The target is a phosphoribosyltransferase from Nitrobacteraceae, or possibly one domain of it: MSAVRFQKIEDKNRADHYYITEGDECLFLYEYTAGMGYAHSETNSLILNLKKKKGAGGYAWKGRAIASCAAALGPAINPRWLAQAVLVPIPPSKIKSDPMHDDRMTQVCKAIRSEATVDVRELIVQIRSTDAVHDGNRLKPEELEANYRIDEALCGAGDPKYIGVVDDMLTAGAHFSAAKNILSKRFPSSRITGFFIARRIFSNPFGEVSLDDLLA

The starting design is a 94-residue minibinder: RRRLFYTEEELEQIARDNQEDEGELDEDVNASAAERLLVLLHRLLAALEDAEGPDSPAAQRRAAVRAELDRFLAEGPAPKKLTPEQEAEYRRRR

Co-folded model of the target and the binder:
């Protein structure tokens, strides 16, 4: 069984992720191509199945997507790191009382298997349900953070050495930015890392074009 | 592409099961035309920075354009001047 390894957001790929800065540590397994559907790649199918909502066609594939994500994450995360870490899923957009509540990332995290004990805590909760797009605009980090709270009942004594923020897809990075802000304020000595099933990429309608090609 | 998650039969079944969702994909996984343009522009700016170095006159102009893009993404189009109450509220949120 081959295992996938994490790749890192660094100078050459950070431009796709507007809110991610040089000081952020963000790791991803796969690449989801925006504007393309299920047929574009197995990764596109995986992400779309993972995000399926109740009542949608193909909802039965969601459970397999959760299991596949956990099976990819477990071998990819260093067990010595995990033994000293808390995994924190990004909260879903709908709060628990909402009938459309979707705790897929908590389920992914809890399905991770490792030789280390995996400590999963829903430390970040939303005050109100949100929409992914409202009035044609995506929510900015400050708007998301203002709607976040730390669940103090799940905090232990002192700061964990590591916090792993887990989300399905790194887009502009607003959710990670908001999560890092609130977590770093509450746990100032913790080292925060983002773990993503995929990063969003864009196909280039003109093919691959280098700076040399543009300047010729 | 190496098969990672699904057999060919499963990929065909996924396609059949999602025929009713052939319409527009969920906006949280897609990108608007404006987002795509911004990403391409940032890539172009980064490539020019690599080619020209940090201290050229072009680098200063690129830094100004990047700052305007950052402000636009944070606040939208250039805002009108805020009243003192609006400024106080804005500062409290950060």
């Amino acid at each position: 069984m081959s295992a996938v390894r994490f790749q890192k957001i660094e100078d050459k790929n950070r431009a796709d992720h507007y809110y991610i800065t040089e000081g952020d540590e963000c790791l991803f397994l796969y690449e989801y191509t925006a504007g393309m559907g299920y047929a574009h790649s197995e990764t596109n199918s995986l992400i779309l199945n993972l995000k399926k909502k109740k009542g949608a066609g193909g909802y039965a594939w969601k459970g397999r997507a959760i299991a596949s994500c956990a099976a990819a994450l477990g071998p990819a995360i260093n067990p010595r790191w995990l033994a000293q870490a808390v995994l924190v899923p990004i909260p879903p957009s709908k709060i628990k009382s909402d009938p459309m509540h979707d705790d897929r990332m908590t389920q992914v995290c809890k399905a991770i298997r490792s030789e280390a004990t995996v400590d999963v805590r829903e430390l970040i909760v939303q005050i109100r349900s949100t929409d992914a797009v409202h009035d044609g605009n995506r929510l900015k980090p400050e708007e998301l953070e203002a709607n976040y709270r730390i669940d103090e009942a799940l905090c232990g004594a002192g700061d964990p050495k590591y916090i792993g923020v887990v989300d399905d897809m790194l887009t502009a990075g607003a959710h990670f930015s908001a999560a890092k802000n609130i977590l770093s304020k509450r746990f100032p000595s913790s080292r925060i890392t983002g773990f993503f099933i995929a990063r969003r990429i864009f196909s280039n309608p003109f093919g691959e074009v280098s700076l040399d090609d543009l300047l010729a | 592409r190496r098969r990672l998650f699904y057999t060919e039969e499963e990929l065909e079944q996924i396609a059949r099961d999602n025929q009713e969702d052939e319409g527009e994909l969920d906006e949280d996984v897609n990108a608007s035309a404006a987002e795509r343009l911004l990403v391409l522009l940032h890539r172009l700016l980064a490539a020019l920075e690599d080619a020209e170095g940090p201290d050229s006159p072009a680098a200063q102009r690129r830094a100004a354009v990047r700052a305007e893009l950052d402000r636009f993404l944070a606040e939208g189009p250039a805002p009108k001047k805020l009243t003192p109450e609006q400024e106080a509220e804005y500062r409290r949120r950060r």

The site offers aromatic side chains such as Tyr18, Tyr38, Trp61 and Phe202, acidic ones such as Asp11, Asp16 and Glu22, and basic ones such as Arg138 and Arg200. Nothing here has been tested at the bench: all structures and effects on binding are a model's predictions. Each mutant is made from, and compared with, the best design so far, called the reference.

The first mutant carries p.Val29Asp in helix 1. The starting design cannot be placed reliably on the target, so the valine has no known partners. The swap is expected to make little difference and is dropped. The aspartate hydrogen-bonds to target Tyr32 and the backbone of target Gly35, without evident benefit.

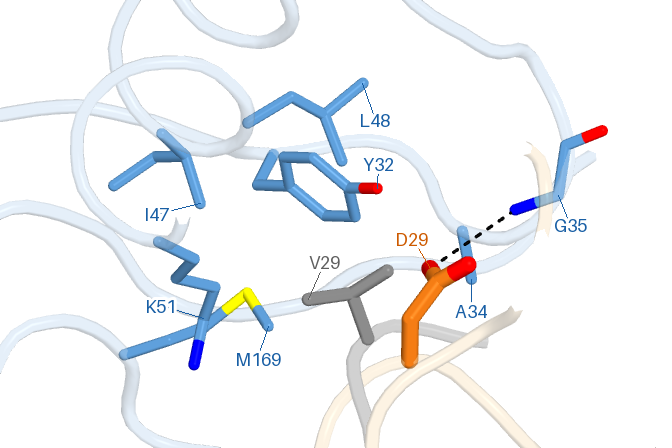
The p.Val29Asp swap, with the old side chain gray, the new one orange, and target residues including Tyr32, Gly35 and Lys51 blue. Each close-up shows one of several predicted models, with close polar atoms joined by dashes; a bond that most other predictions lack is treated as absent in the text.

Also in helix 1, p.Glu27Asp shortens an acidic residue whose partners are likewise unknown. Predicted binding stays about level, and the reference stands. Asp27 rests against target Val133, which offers its charge no complement.

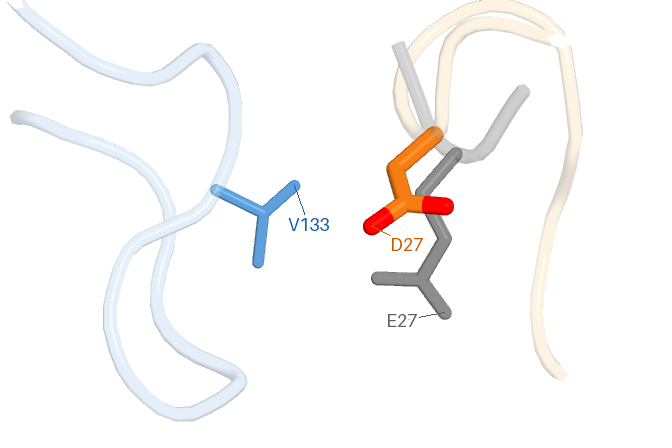
The p.Glu27Asp swap beside target Val133.

The next mutant combines p.Tyr6Arg in the opening loop with p.Leu11Asn in helix 1, again with no original contacts to consult. The pair is expected to hurt and is discarded. Both swaps make a side chain more polar, but this mutant's placement is also uncertain, so contacts cannot explain the result.

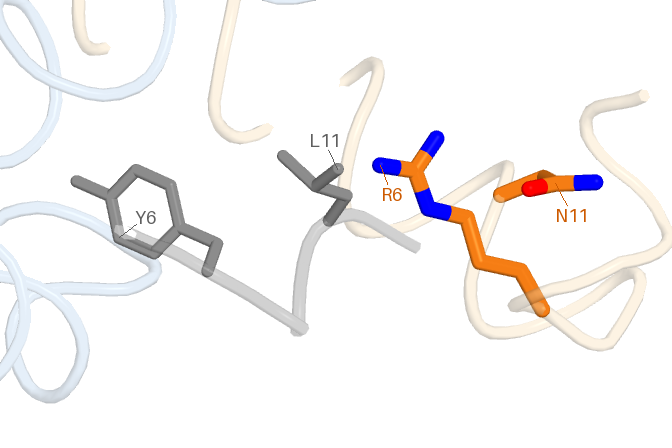
The p.Tyr6Arg and p.Leu11Asn swaps, with the old binder laid onto the new pose.

In helices 2 and 3, p.Glu35Asp and p.Val65His replace two more residues of unknown contacts. Together they are expected to help greatly, and this mutant becomes the reference. Asp35 forms salt bridges with target Arg138 and Arg200 and a hydrogen bond with target Tyr18, while His65 lies against target Glu22. A short carboxylate held by two arginines plausibly anchors the binder, although this comparison cannot divide the credit between the swaps.

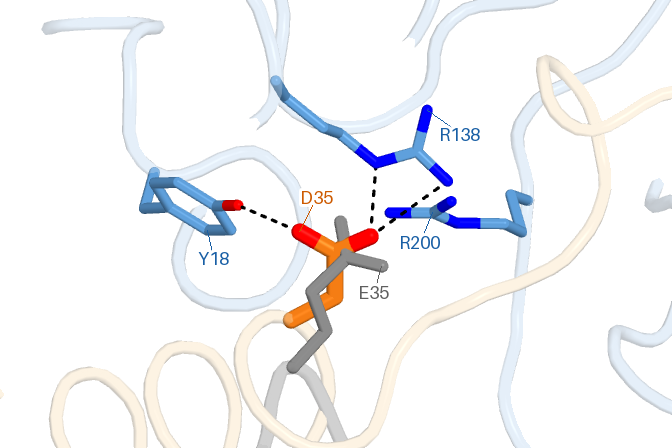
The p.Glu35Asp swap among target Tyr18, Arg138 and Arg200.

The swaps p.Arg66Ser and p.Arg93Ser remove two positive charges. Arg66, in helix 3, pairs with target Asp11, whereas Arg93, in helix 4, has no lasting partner. The expected effect is neutral, and both arginines stay. Ser66 only grazes target Lys8 and Glu10, which suggests that the salt bridge is dispensable or that its loss is offset.

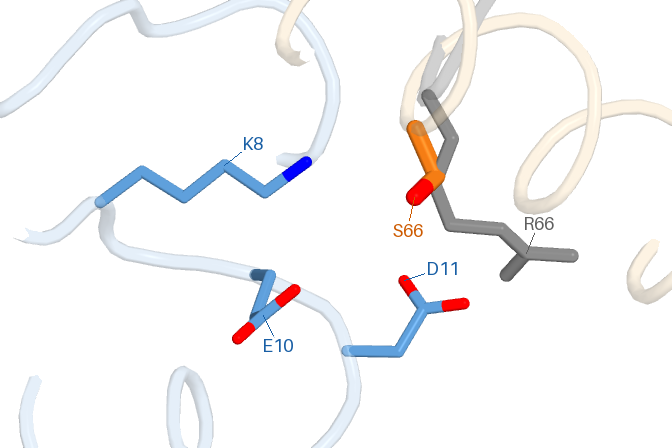
The p.Arg66Ser swap near target Lys8, Glu10 and Asp11.

Two hydrophobic side chains shrink in p.Val29Ala and p.Phe72Leu. Val29 touches target Tyr32, Lys51 and Met169, and Phe72, in helix 3, touches target Glu25 and Arg191. This combination is expected to hurt, so it is set aside. Ala29 gains backbone hydrogen bonds but keeps only Tyr32 of those partners, and Leu72 scarcely reaches the target. Binder Asp35 also loses its bond to target Tyr18. Thinner packing at either position may be responsible.

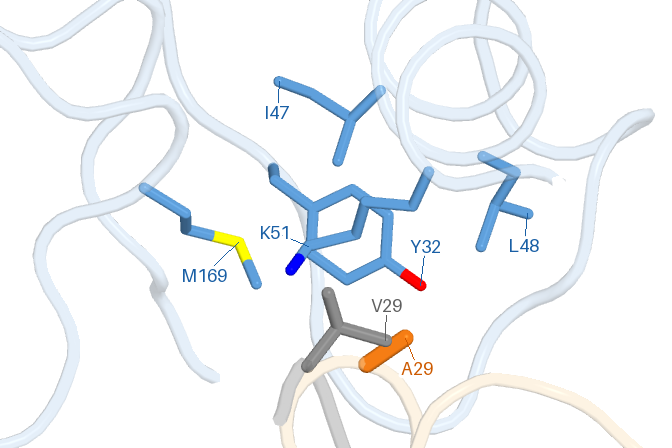
The p.Val29Ala swap with target Tyr32, Lys51 and Met169.

A triple mutant brings p.Leu40Ala, p.Leu69Arg and p.Lys80Tyr. Leu40, in helix 2, contacts target Pro205 and Phe206; Leu69, in helix 3, contacts target Lys8 and Glu25; and Lys80, in the following loop, has no steady partner. The set is expected to help, and all three enter the reference. Arg69 hydrogen-bonds to the backbone of target Glu22 and lies against Glu25, Ala40 makes only glancing contact, and Tyr80 makes none that persists. Elsewhere, binder Asp28 gains a salt bridge to target Arg138. Arginine may suit its acidic surroundings despite nearby target Arg14, but its contribution is not isolated.

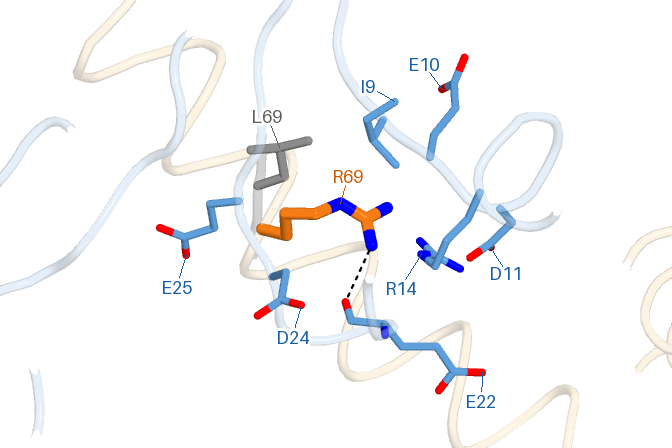
The p.Leu69Arg swap with target Arg14, Glu22 and Glu25.

In the loop after helix 3, p.Ala78Ser adds a hydroxyl to a residue that touches target Phe6. It is expected neither to help nor to hurt, and alanine remains. Ser78 bonds through its backbone to target Asn78. Target Arg191 exchanges binder Glu68 for Glu75 as its salt-bridge partner, one of several shifts that may cancel out.

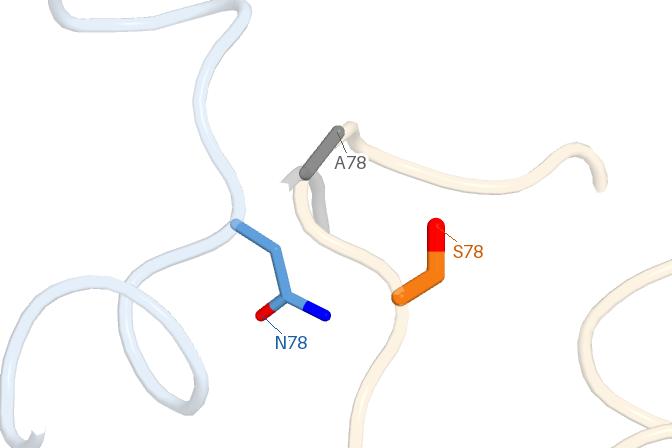
The p.Ala78Ser swap beside target Asn78, with the old binder laid onto the new pose.

Next come p.Val39Arg and p.Arg69Gly. Val39, in helix 2, sits against target Asp16, Tyr18 and Phe202, and Arg69 holds the backbone of target Glu22. These swaps are expected to hurt badly, and neither is kept. Arg39 pairs with target Asp16, but binder Arg43 loses that same partner, and position 39 no longer touches target Tyr18. Gly69 gives up the hydrogen bond. Competition for one aspartate, lost packing and glycine's tendency to loosen helices could all contribute.

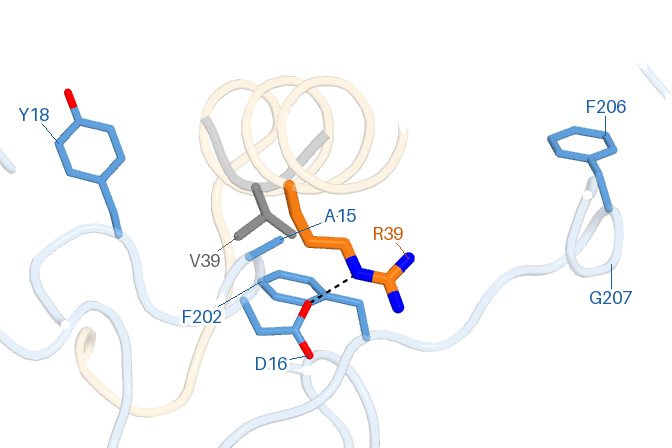
The p.Val39Arg swap with target Asp16, Tyr18 and Phe202.

One turn along helix 2, p.His42Ile replaces a ring that contacts target Ala15 and Tyr18. Isoleucine is expected to hurt, so histidine stays. Ile42 touches the same two residues, leaving no obvious local explanation. Binder Asp26 and Asp28 lose their salt bridges to target Lys51 and Arg138, perhaps because the branched side chain alters how the binder sits.

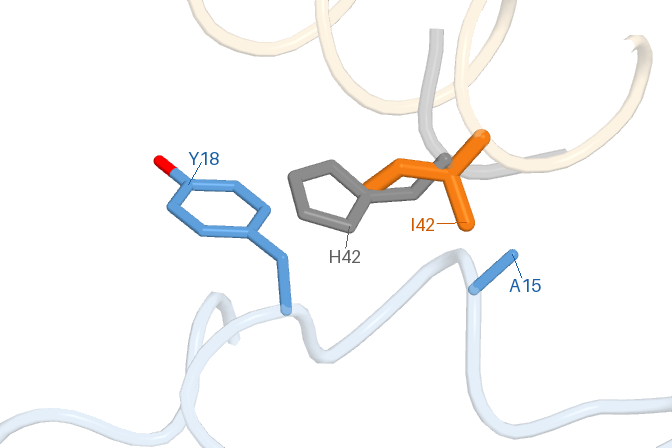
The p.His42Ile swap beside target Ala15 and Tyr18.

Another mutant joins p.Phe5Thr with p.Phe72Met. In the opening loop, Phe5 nestles against target Tyr30, Glu42 and Leu46 and makes backbone hydrogen bonds to Glu42 and Arg64; Phe72 meets target Glu25 and Arg191. Replacing both rings is expected to hurt, and the reference is unchanged. Thr5 and Met72 merely brush the target, and binder Tyr6 loses its backbone bond to target Glu42. Broad aromatic surfaces probably matter at one or both positions.

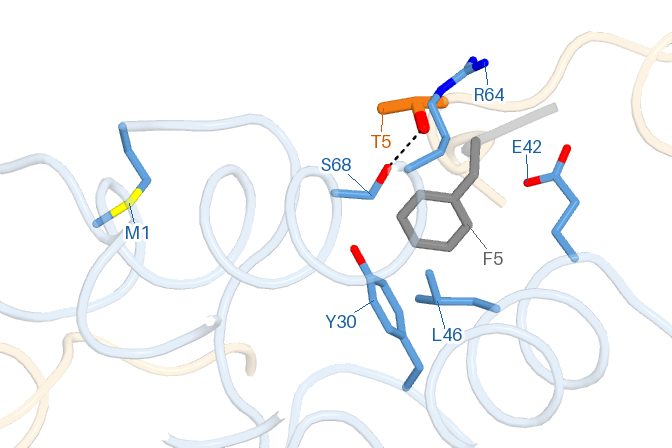
The p.Phe5Thr swap with target Tyr30, Glu42, Leu46 and Arg64.

The swaps p.Pro77Ala and p.Lys81Val fall in the loop after helix 3. Pro77 touches target Leu27, Trp81 and Phe195 and shares a backbone hydrogen bond with Asn78, while Lys81 has no stable contact. The two are expected to help and are carried forward. Ala77 lies against target Arg80 and Trp81, with its backbone bonded to target Tyr162. Val81 meets target Ala76 through packing and a backbone-to-backbone bond. The loop may settle better without proline's constraint, lysine's charge, or both, even though some salt bridges elsewhere disappear.

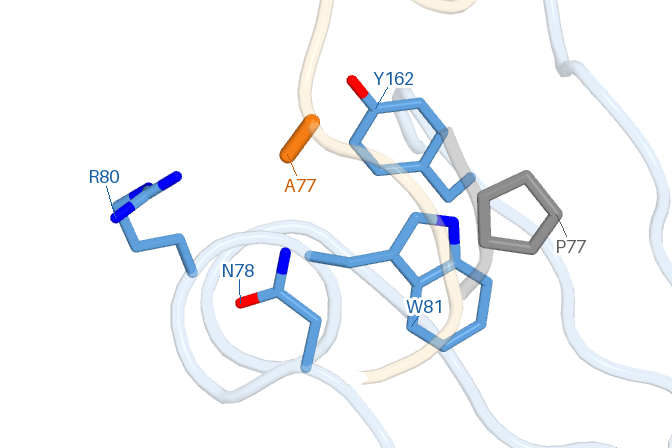
The p.Pro77Ala swap near target Asn78, Arg80, Trp81 and Tyr162, with the old binder laid onto the new pose.

With p.Val81Met, the valine that contacts target Ala76 gives way to a longer, unbranched side chain. This swap is expected to help, giving a new reference. Met81 bonds through its backbone to target Asn78, and binder Leu82 now reaches target Arg5 and Ala76. Since methionine's own contact uses the main chain, the gain probably reflects a repositioned loop.

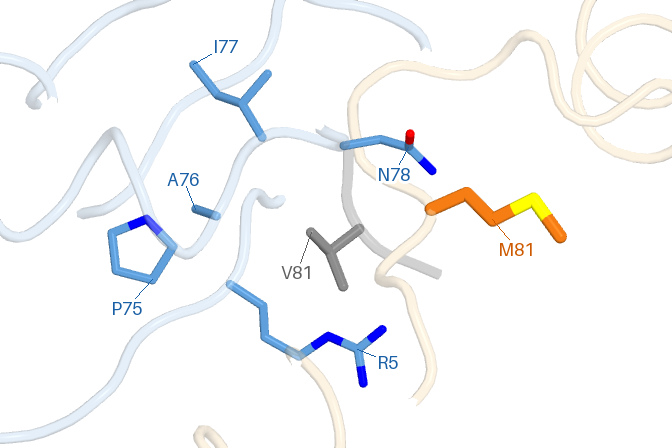
The p.Val81Met swap with target Arg5, Ala76 and Asn78.

In helix 3, p.His65Val restores the starting residue where histidine touches target Glu22 and Gly23. The reversal is expected to hurt and is rejected. Val65 reaches only Glu22, and binder Arg62 moves its salt bridge from target Glu22 to Asp11. This single swap supports a role for His65 itself, perhaps because its ring covers more of the target loop.

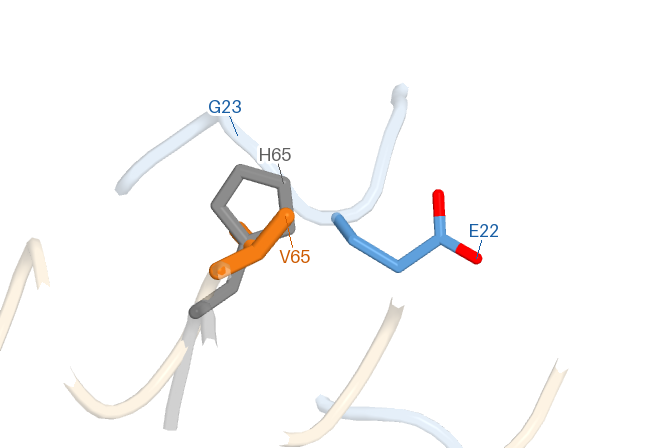
The p.His65Val swap beside target Glu22 and Gly23.

The pair p.Tyr6His and p.Asn18Val alters the opening loop and helix 1. Tyr6 lies against target Ser45, Leu46 and Trp61 and hydrogen-bonds to Asn49 and, through its backbone, Glu42. Asn18 hydrogen-bonds to target Tyr38 and Lys52. The mutant is expected to hurt binding and is not retained. Neither new residue keeps a steady contact, probably because histidine lacks tyrosine's reach and valine lacks asparagine's amide, though their separate costs are unknown.

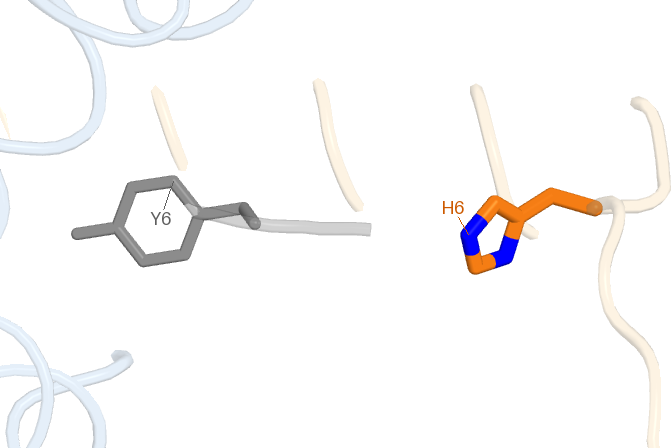
The p.Tyr6His swap, with the old binder laid onto the new pose.

The swap p.Val39Trp enlarges the helix 2 residue that touches target Asp16, Tyr18 and Phe202. It is expected to hurt, and valine is kept. Trp39 hydrogen-bonds to target Asp16 and still meets Phe202 but, like arginine before it, loses Tyr18. Binder Asp35 also parts from target Tyr18 and Arg200, suggesting that bulk here disturbs the neighboring polar network.

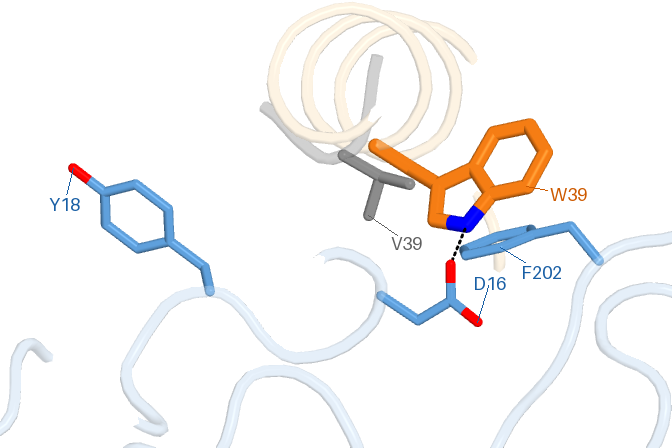
The p.Val39Trp swap among target Asp16, Tyr18 and Phe202.

The best design overall is the reference that emerges from p.Val81Met: RRRLFYTEEELEQIARDNQEDEGELDEDVNASAADRLLVALHRLLAALEDAEGPDSPAAQRRAAHRAERDRFLAEGAAPYMLTPEQEAEYRRRR

Relative to the start, it carries p.Glu35Asp, p.Leu40Ala, p.Val65His, p.Leu69Arg, p.Pro77Ala, p.Lys80Tyr and p.Lys81Met. Its predicted binding is far better, and its interface is modelled with confidence.

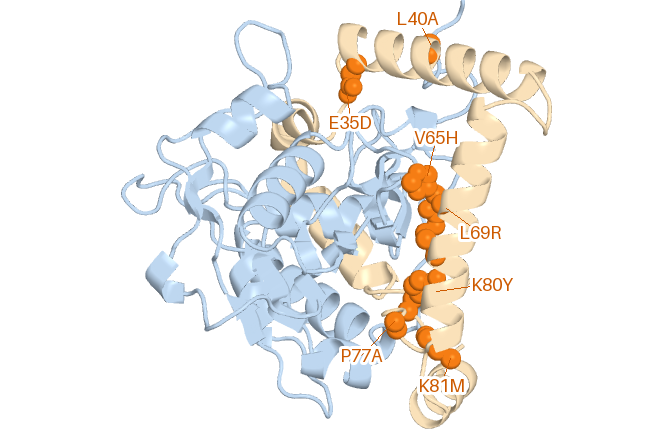
The whole final complex, with the target pale blue, the binder pale orange, and side chains that differ from the start as orange spheres.

The predictions favor a binder whose helix 2 fits closely around target Tyr18: aspartate at 35 for target Arg138 and Arg200, a compact valine at 39, and histidine at 42. Facing the acidic loop at target Glu22, they favor histidine at binder position 65, with arginine at 69 supported only as part of combined swaps. The loop after helix 3 fares best with alanine at 77, also never tested alone, and methionine at 81, whose backbone bonds to target Asn78.

Paired swaps further suggest keeping the binder's aromatic rings at 5, 6 and 72, its hydrogen-bonding amide at 18 and its valine at 29. The changes to avoid, on these predictions, are trimming those well-packed side chains, placing a large residue at 39, and putting a beta-branched hydrophobic residue at 42 or 65. A new hydrogen bond or salt bridge is not in itself expected to help, especially when it displaces contacts already in place.